# Reading a binder interface on TITAN-like protein

The target is TITAN-like protein from Lamiales, possibly a single domain of it, and the binder is an 87-residue minibinder.

Target sequence: MADQFQKKRPNPNNNKNAKKKNSEQHEFEFCQVCKLNHNKGRRHIYFPSHKNSLSSLLMRFQSKLSDVKFFVKTPIILRPEHADRSCLWCIFCDCDILELDSTFACGNAIRHLASEEHWKRVKGFMWKHGGEKDRVDSFRISEADFAKVNFELRS

Starting design: SFARAFRRLLRRRYPDAEVERFVHEVDGQTVIVFMVVTEDRVDYFVAYKDPETNRWVARRLDFIDDGPSSELPFPLEELEEEEEEEE

Predicted complex (target, then binder):
């Protein structure tokens, strides 16, 4: 049920690493934060370029979250024929959240951002990339705000 | 009017798109939302009058890309030329 509105984007360059390697510890891996491949393992998250990319990415997500929260206050009907062309990219969950079967703009996006799965993914993402643990709630929709959406939609 | 001018610029930038306009009141503030529907996606533009400057501010909501999401595909000064007719 939780995955019916999610579509995972292809990982750039990941398929090129399907070729065999000389069983060394320096495997190349793609960093979603930096949008590049590297072979530095955990040391990568301490690079100034990674820290800067993370800060920028988190700031952009907060802006995106604020924009989605606008639709909590301002219900706009989404026509069914347009639903599959409306989506939210969630870097934390590595997926597009489509508005399939949604009656309202950002309805599924709001539900996703309020979900326990998203919350767990934000926690894991912050831990993995060196983000601040006490900032996790800054990247989700609270249950109180989500309850407002359900009330507005039923009214 | 701003709404007419902005819609005209959107149709110029997205010539094949369906553009729908929604007008709301949020905390006593008029907010105009333009839903721009292309063959591939839906984009939203939000416009409101900045209470501090009394000028229209508009931004693009970008839920798809990781890049900057608030940049307009055209400069706002083009709208000011069309708004001069209101006097």
């Amino acid at each position: 049920m939780a995955d019916q509105f999610q579509k995972k984007r292809p990982n750039p360059n990941n398929n090129k690493n399907a070729k065999k390697k000389n069983s060394e510890q320096h495997e190349f891996e793609f960093c979603q934060v930096c949008k590049l491949n590297h072979n530095k393992g955990r040391r990568h998250i301490y690079f100034p370029s990674h820290k800067n990319s993370l800060s920028s990415l988190l700031m952009r997500f907060q802006s995106k979250l604020s924009d989605v929260k606008f639709f909590v206050k301002t219900p706009i009907i989404l026509r069914p024929e347009h639903a599959d062309r409306s989506c939210l990219w969630c870097i934390f969950c590595d997926c597009d959240i489509l508005e399939l079967d949604s009656t309202f703009a950002c309805g599924n996006a709001i539900r996703h951002l309020a979900s326990e799965e998203h919350w767990k993914r934000v926690k894991g993402f912050m831990w993995k990339h060196g983000g601040e643990k006490d900032r996790v709630d800054s990247f989700r929709i609270s249950e109180a705000d989500f309850a407002k959406v359900n009330f507005e939609l039923r009214s | 009017s701003f709404a007419r001018a902005f819609r005209r610029l959107l149709r110029r930038r997205y010539p094949d798109a369906e553009v729908e306009r929604f007008v709301h009141e949020v905390d006593g503030q008029t907010v105009i939302v333009f839903m721009v529907v292309t063959e591939d996606r839906v984009d939203y533009f939000v416009a409101y009058k900045d209470p501090e400057t009394n000028r229209w501010v508009a931004r693009r909501l970008d839920f798809i890309d990781d890049g900057p999401s608030s940049e307009l595909p055209f400069p706002l000064e083009e709208l000011e030329e069309e708004e001069e007719e209101e006097e």

Every structure and every outcome below is a computer prediction, and none has been checked at the bench.

## The first two strands, facing Ile76 and Leu78

I'd be thankful if you could tell me whether the design with Phe22 to His and Met35 to Gln loses or gains predicted affinity relative to the starting design. It gains, and by a large margin, so it becomes the current lead. Residue 22 is on the binder's first strand and 35 on its second. Phe22 packs against target Ile76, and His22 still does. Met35 packs against target Leu78, whereas Gln35 hydrogen-bonds to the backbone of target Ile77. A polar side chain that can satisfy exposed backbone probably helps here, though the two mutations are not separated.

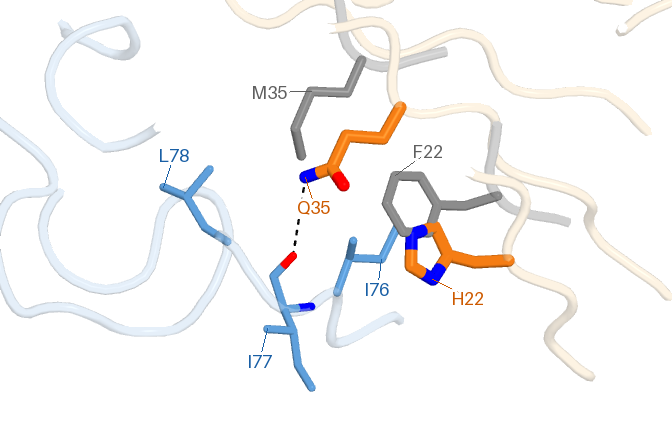
Phe22 to His and Met35 to Gln near target Ile76, Ile77 and Leu78, with the old side chains gray, the new ones orange and the target's residues blue. Here and below, any dashes link polar atoms that lie close in one sampled model; the discussion ignores those that don't recur across predictions.

How would you classify the effect of His22 to Val plus Val33 to Leu on predicted affinity: enhancing, neutral or detrimental? Strongly detrimental, so the current lead stays. Val22 keeps Ile76 and adds target Thr74, while Leu33, on the second strand, keeps Phe70 and Ile76 and adds Phe71. More packing does not bring a better prediction. Elsewhere, binder Leu61 loses target Phe70 and Asp62 loses a backbone hydrogen bond to target Arg60. The contacts do not say which mutation is to blame.

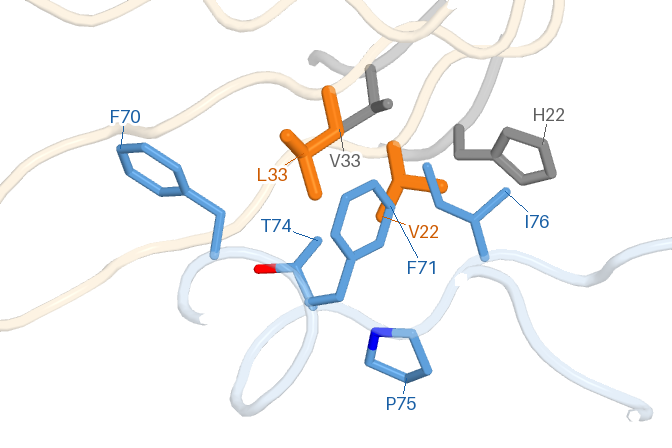
His22 to Val and Val33 to Leu, with target Phe70, Phe71, Thr74, Pro75 and Ile76.

## The turn and strand edges near His82 and Arg85

Does the Arg41 to Gly design lose predicted affinity for the target? Yes, a great deal, and the current lead is kept. Arg41 sits in the loop between the second and third strands and only grazes target Arg85, so lost contact explains little. With Gly41, the model no longer places the binder confidently at all. Glycine is unusually flexible, so a loosened turn is one possible reason.

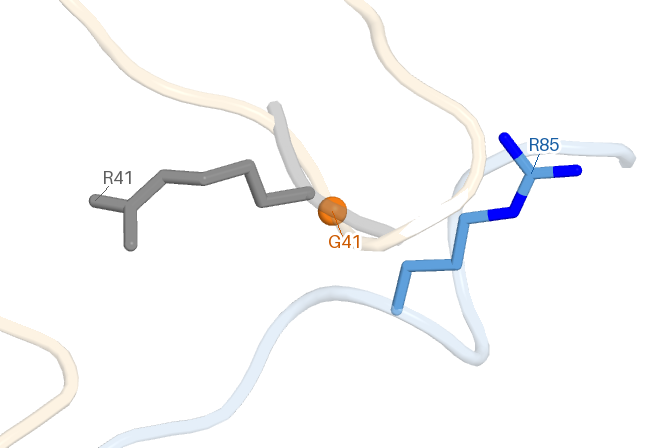
Arg41 to Gly, with target Arg85.

Good or bad for predicted binding: Glu18 to Met? Bad, by a plain margin, and the mutation is not carried forward. Glu18, on the first strand, hydrogen-bonds to target His82. Met18 can only pack against that histidine, and binder Asp62 also loses its backbone hydrogen bond to target Arg60. Losing a polar partner for His82 may contribute, but the contacts leave the cause uncertain.

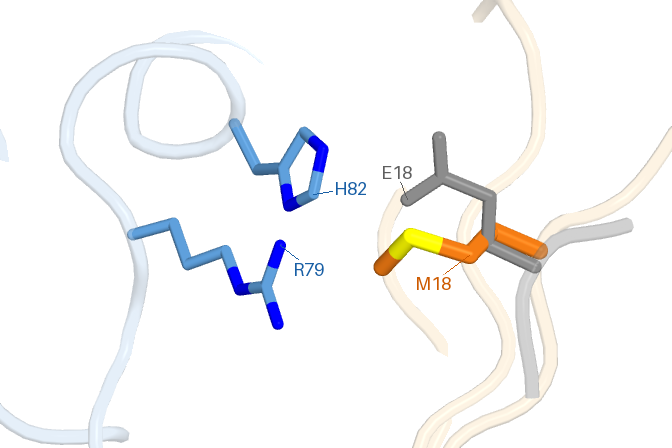
Glu18 to Met, with target Arg79 and His82.

Now Val37 to Asn, on the second strand: does this design lose or gain predicted affinity relative to the current lead? It loses heavily, and the lead stands. Val37 packs on target His82 and Arg85. Asn37 hydrogen-bonds to His82 and still packs there, but gives up Arg85. Nearby, Gln35 loses the Ile77 backbone and Val42 loses its backbone pairing with Arg85, while Glu18 gains a salt bridge with target Arg79. A polar side chain probably suits this packing position poorly, even with a new hydrogen bond.

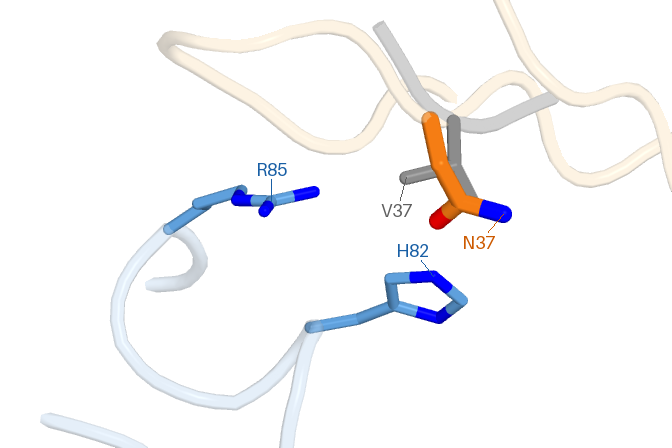
Val37 to Asn, with target His82 and Arg85.

Classify a triple change: Val37 to Leu, Thr38 to Gln and Arg59 to Phe. Is the expected effect enhancing, neutral or detrimental? Detrimental, and severely, so none of the three is kept. In the lead, Val37 packs on His82 and Arg85, the backbone of Thr38 hydrogen-bonds to Arg85, and Arg59, on the fourth strand, forms a salt bridge with target Asp67. The new design has no reliable predicted placement. Phe59 has no charge to offer Asp67, a likely cost, but the three mutations cannot be told apart.

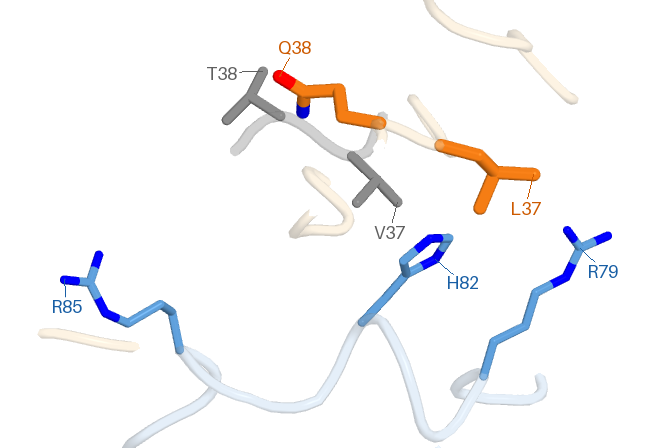
Val37 to Leu and Thr38 to Gln, with target Arg79, His82 and Arg85.

Does combining Thr38 to Trp, Val42 to Lys and Asp65 to Met cost predicted affinity? Yes, a lot, and the lead is unchanged. Thr38 and Val42, on either side of the turn, both make backbone hydrogen bonds with target Arg85. Asp65, in the loop after the fourth strand, forms a salt bridge with target Lys64, hydrogen-bonds to the backbone of Trp89 and packs on that residue. The altered binder cannot be placed with confidence. Lys42 puts positive charge near Arg85, which may repel it, but the effects remain tangled.

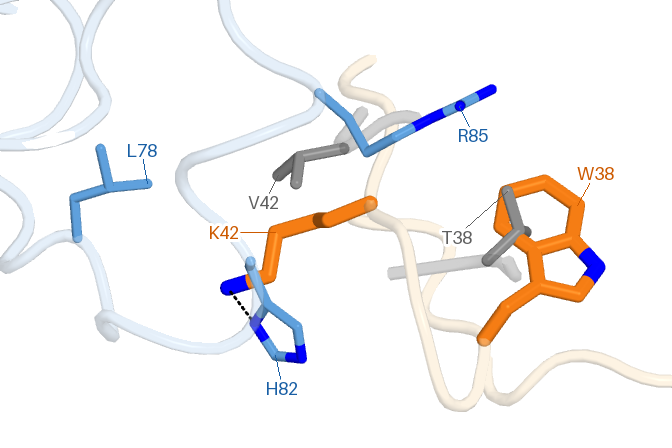
Val42 to Lys and Thr38 to Trp, with target Leu78, His82 and Arg85.

## The loop after the fourth strand

Good or bad for predicted binding: His24 to Phe, Leu61 to Arg and Asp62 to Gly together? Bad, by a wide margin, so the lead remains. His24, on the first strand, packs on target Thr74 and hydrogen-bonds to the backbone of Pro75; Phe24 packs on Thr74 and Ile76 instead. Arg61 gains a salt bridge with target Asp67 but drops Phe71. Asp62 has a salt bridge with target Arg60, and Gly62, with no side chain, cannot replace it. That may be one cost among several, since the mutations arrive together.

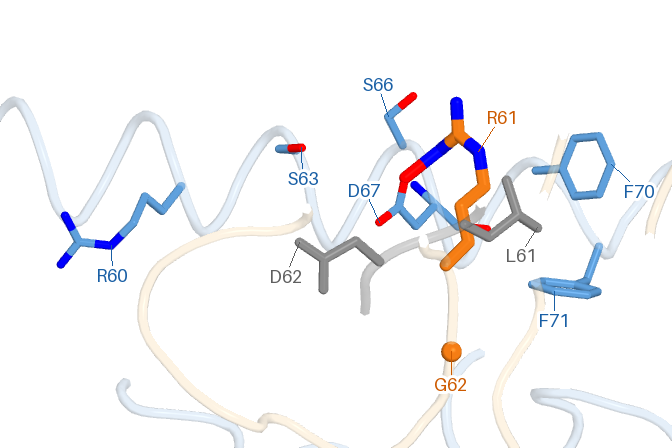
Leu61 to Arg and Asp62 to Gly, with target Arg60, Ser63, Ser66, Asp67, Phe70 and Phe71.

Tell me, if you would, whether Glu18 to Lys with Leu61 to Phe loses or gains predicted affinity. Neither: it ranks about level, and the lead is retained. Lys18 swaps the hydrogen bond to His82 for packing and lies near the like-charged Arg79. Phe61 keeps all of Leu61's partners, Asp67, Phe70 and Phe71. Asp62 loses its contacts with Arg60, while Glu20, Val42 and Phe63 each gain some packing. These gains and losses may roughly cancel.

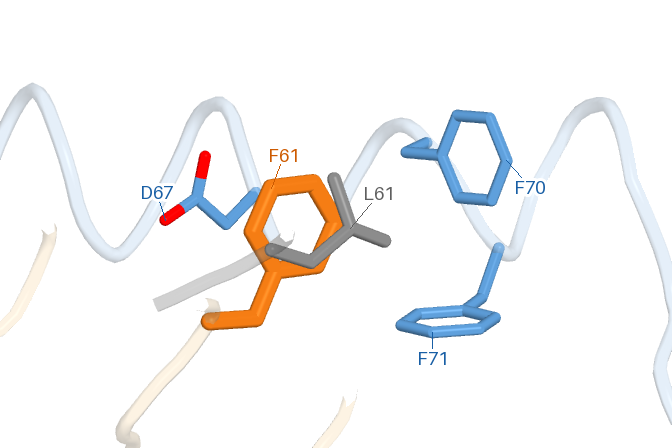
Leu61 to Phe, with target Asp67, Phe70 and Phe71.

What about Ile64 to Tyr: enhancing, neutral or detrimental for predicted affinity? Enhancing, by a plain margin, and Tyr64 joins the current lead. Ile64 lightly touches target Arg60, Arg85 and Cys87. Tyr64 packs on Cys87, its side chain hydrogen-bonds to the backbone of Arg85, and its own backbone hydrogen-bonds to target Arg9. Tyrosine pairs a large ring with a polar hydroxyl, which probably suits this mixed spot. As a single mutation, it can be credited with the gain.

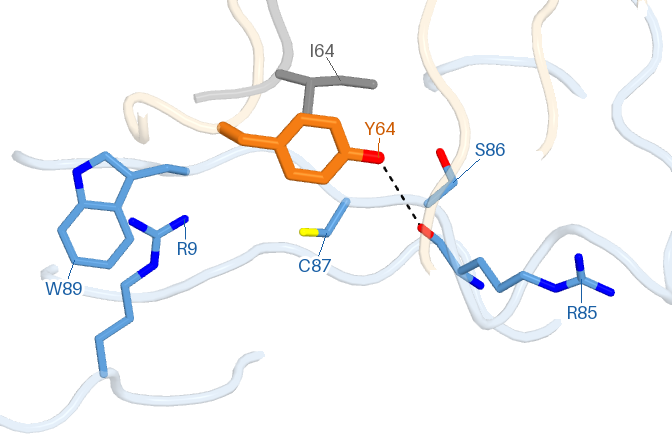
Ile64 to Tyr, with target Arg9, Arg85, Ser86, Cys87 and Trp89.

## Back across the strands

Does the design with His22 to Phe, Asp40 to Val and Tyr44 to Leu lose predicted affinity? Yes, by a large margin, so the lead holds. Phe22 still packs on Ile76, and residue 40, in the turn, only skims Arg85 either way. Tyr44, on the third strand, packs on target Phe71 and Ala105; Leu44 keeps only Phe71. Losing the aromatic ring may matter, yet Phe63 also loses contacts with Asp67 and Phe71, and no single mutation is isolated.

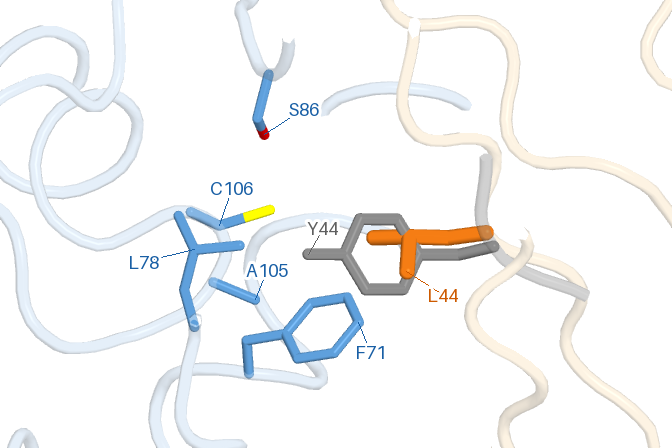
Tyr44 to Leu, with target Phe71, Leu78, Ser86, Ala105 and Cys106.

Good or bad for predicted binding: Val31 to Phe, Glu39 to Leu and Asp66 to Glu? Neither; it comes out about even and is not carried forward. Phe31, on the second strand, packs on target Phe70 as Val31 does. Residue 39 hardly meets Arg85 before or after, and residue 66 makes only light contact with Arg60, plus Arg9 once it is Glu. With so little contact changed, a level result is unsurprising.

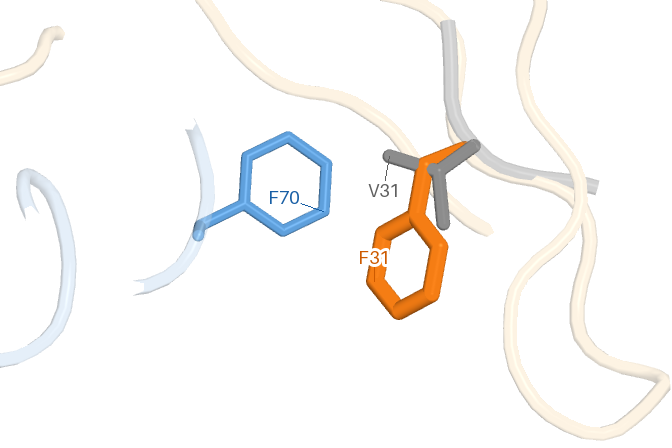
Val31 to Phe, with target Phe70.

Would Glu20 to Arg and Val42 to Phe gain or lose predicted affinity against the current lead? They lose it, heavily, and the lead stays. Glu20, on the first strand, forms a salt bridge with target Arg79. Val42 packs on Arg85 and Ser86 and pairs with Arg85 through the backbone. No dependable placement survives the change. Arg20 would set positive charge against positive Arg79, a plausible problem, though Phe42 may share the blame.

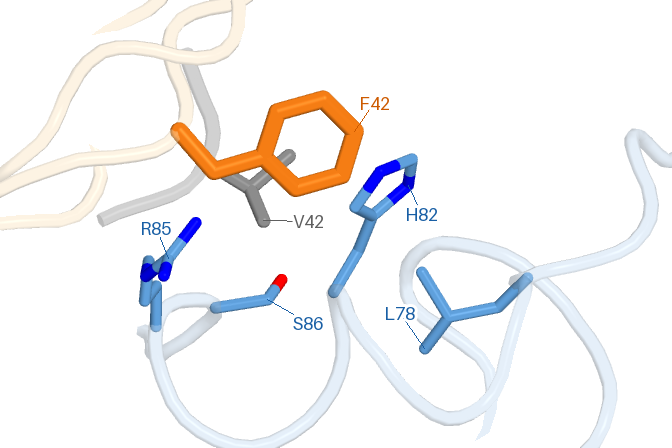
Val42 to Phe, with target Leu78, His82, Arg85 and Ser86.

Classify Glu18 to Met with Glu20 to Trp: enhancing, neutral or detrimental? Predicted neutral, and the lead is not replaced. Met18 packs on His82 in place of a hydrogen bond, and Trp20 packs on Arg79 in place of a salt bridge. Contact with both target residues persists in a different form, which may be why little changes.

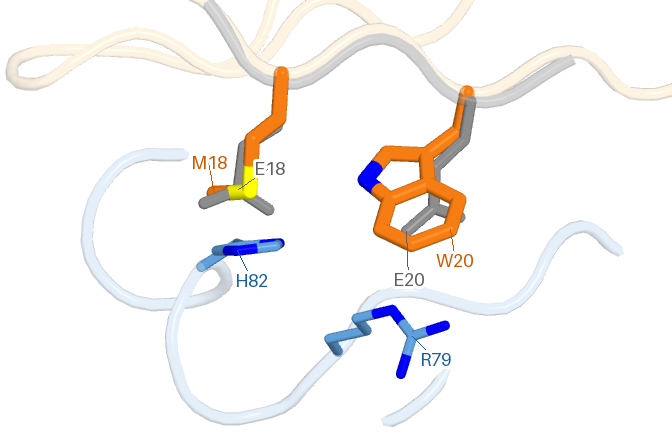
Glu20 to Trp and Glu18 to Met, with target Arg79 and His82.

Does the design with Glu18 to Phe and Glu20 to Asp lose predicted affinity? No, it is about preserved, and the lead remains in place. Phe18 packs on both Arg79 and His82. Asp20 keeps the negative charge but makes no steady contact, perhaps because its side chain is shorter. Phe18's hold on Arg79 may compensate.

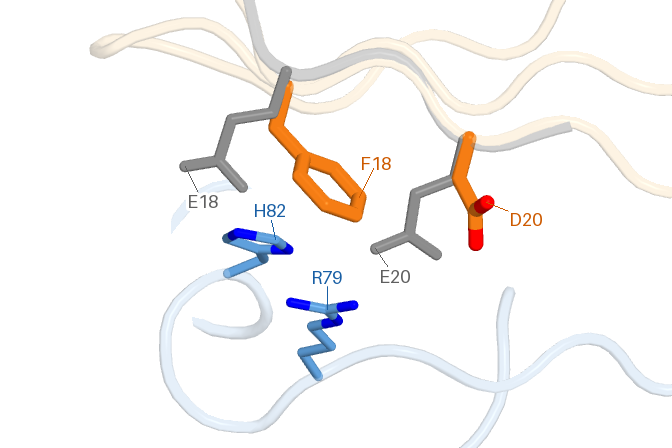
Glu18 to Phe and Glu20 to Asp, with target Arg79 and His82.

Good or bad for predicted binding: Val31 to Phe, Leu61 to Pro and Glu80 to Gln? Good, by a plain margin, and all three are carried forward. Phe31 still packs on Phe70. Pro61 keeps Asp67 but drops Phe71, and residue 80, on the second helix, has no steady target contact in either form. Elsewhere, Arg59 gains a hydrogen bond to target Ser63, Val42 reaches His82 and Val46 reaches Phe70, while Glu18 loses its hydrogen bond to His82. Proline is rigid, so a steadier loop is possible, but the contacts do not settle which mutation helps.

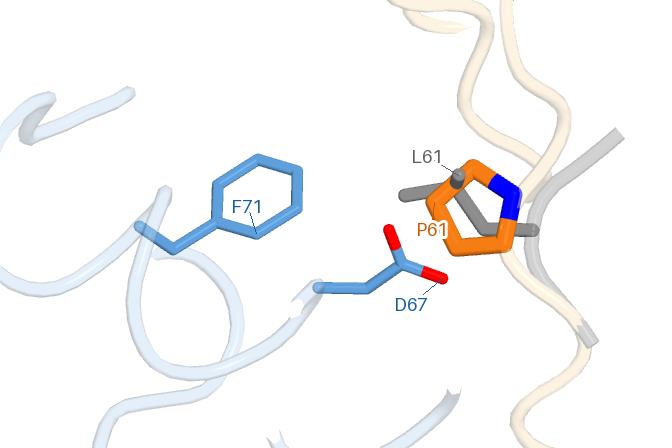
Leu61 to Pro, with target Asp67 and Phe71.

This last design is the overall best, and it is predicted to be far better than the start.

Final design: SFARAFRRLLRRRYPDAEVERHVHEVDGQTFIVFQVVTEDRVDYFVAYKDPETNRWVARRPDFYDDGPSSELPFPLEELQEEEEEEE

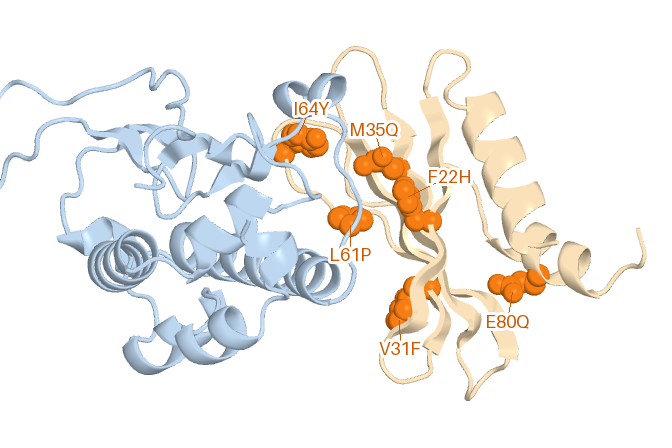
The whole final complex, with the target pale blue, the binder pale orange, and the side chains that differ from the start shown as orange spheres.

## What this target wants from a binder

The predictions favor polar side chains that reach the target's backbone beside its greasy patches. Tyr64 is the clearest case, tested alone; Gln35 fits the same idea, but it arrives together with His22. At position 22, both returns to a hydrophobic residue, Val and Phe, rank far worse, though always with other mutations.

Near His82 and Arg85, they favor a small hydrophobic residue at 37, where Asn alone is costly, and Arg rather than Gly at 41. Val42 and Thr38 look best left alone, since each replacement tried there comes in a design that loses its placement.

Charge deserves matching. Arg59 faces Asp67 and Asp65 faces Lys64, and the designs that remove either partner do badly, again in company. Position 20 tolerates Trp or Asp beside a changed residue 18, but Arg facing Arg79 looks risky. Position 18 is less clear: Met alone ranks worse, while Lys, Met and Phe in combinations come out level.

Aromatic residues appear to suit positions 31 and 44, near Phe70 and Phe71, with the credit still shared. Position 61 accepts Phe or Pro in some combinations. Above all, avoid counting contacts as if each were a gain: several designs add packing and are still predicted to bind worse.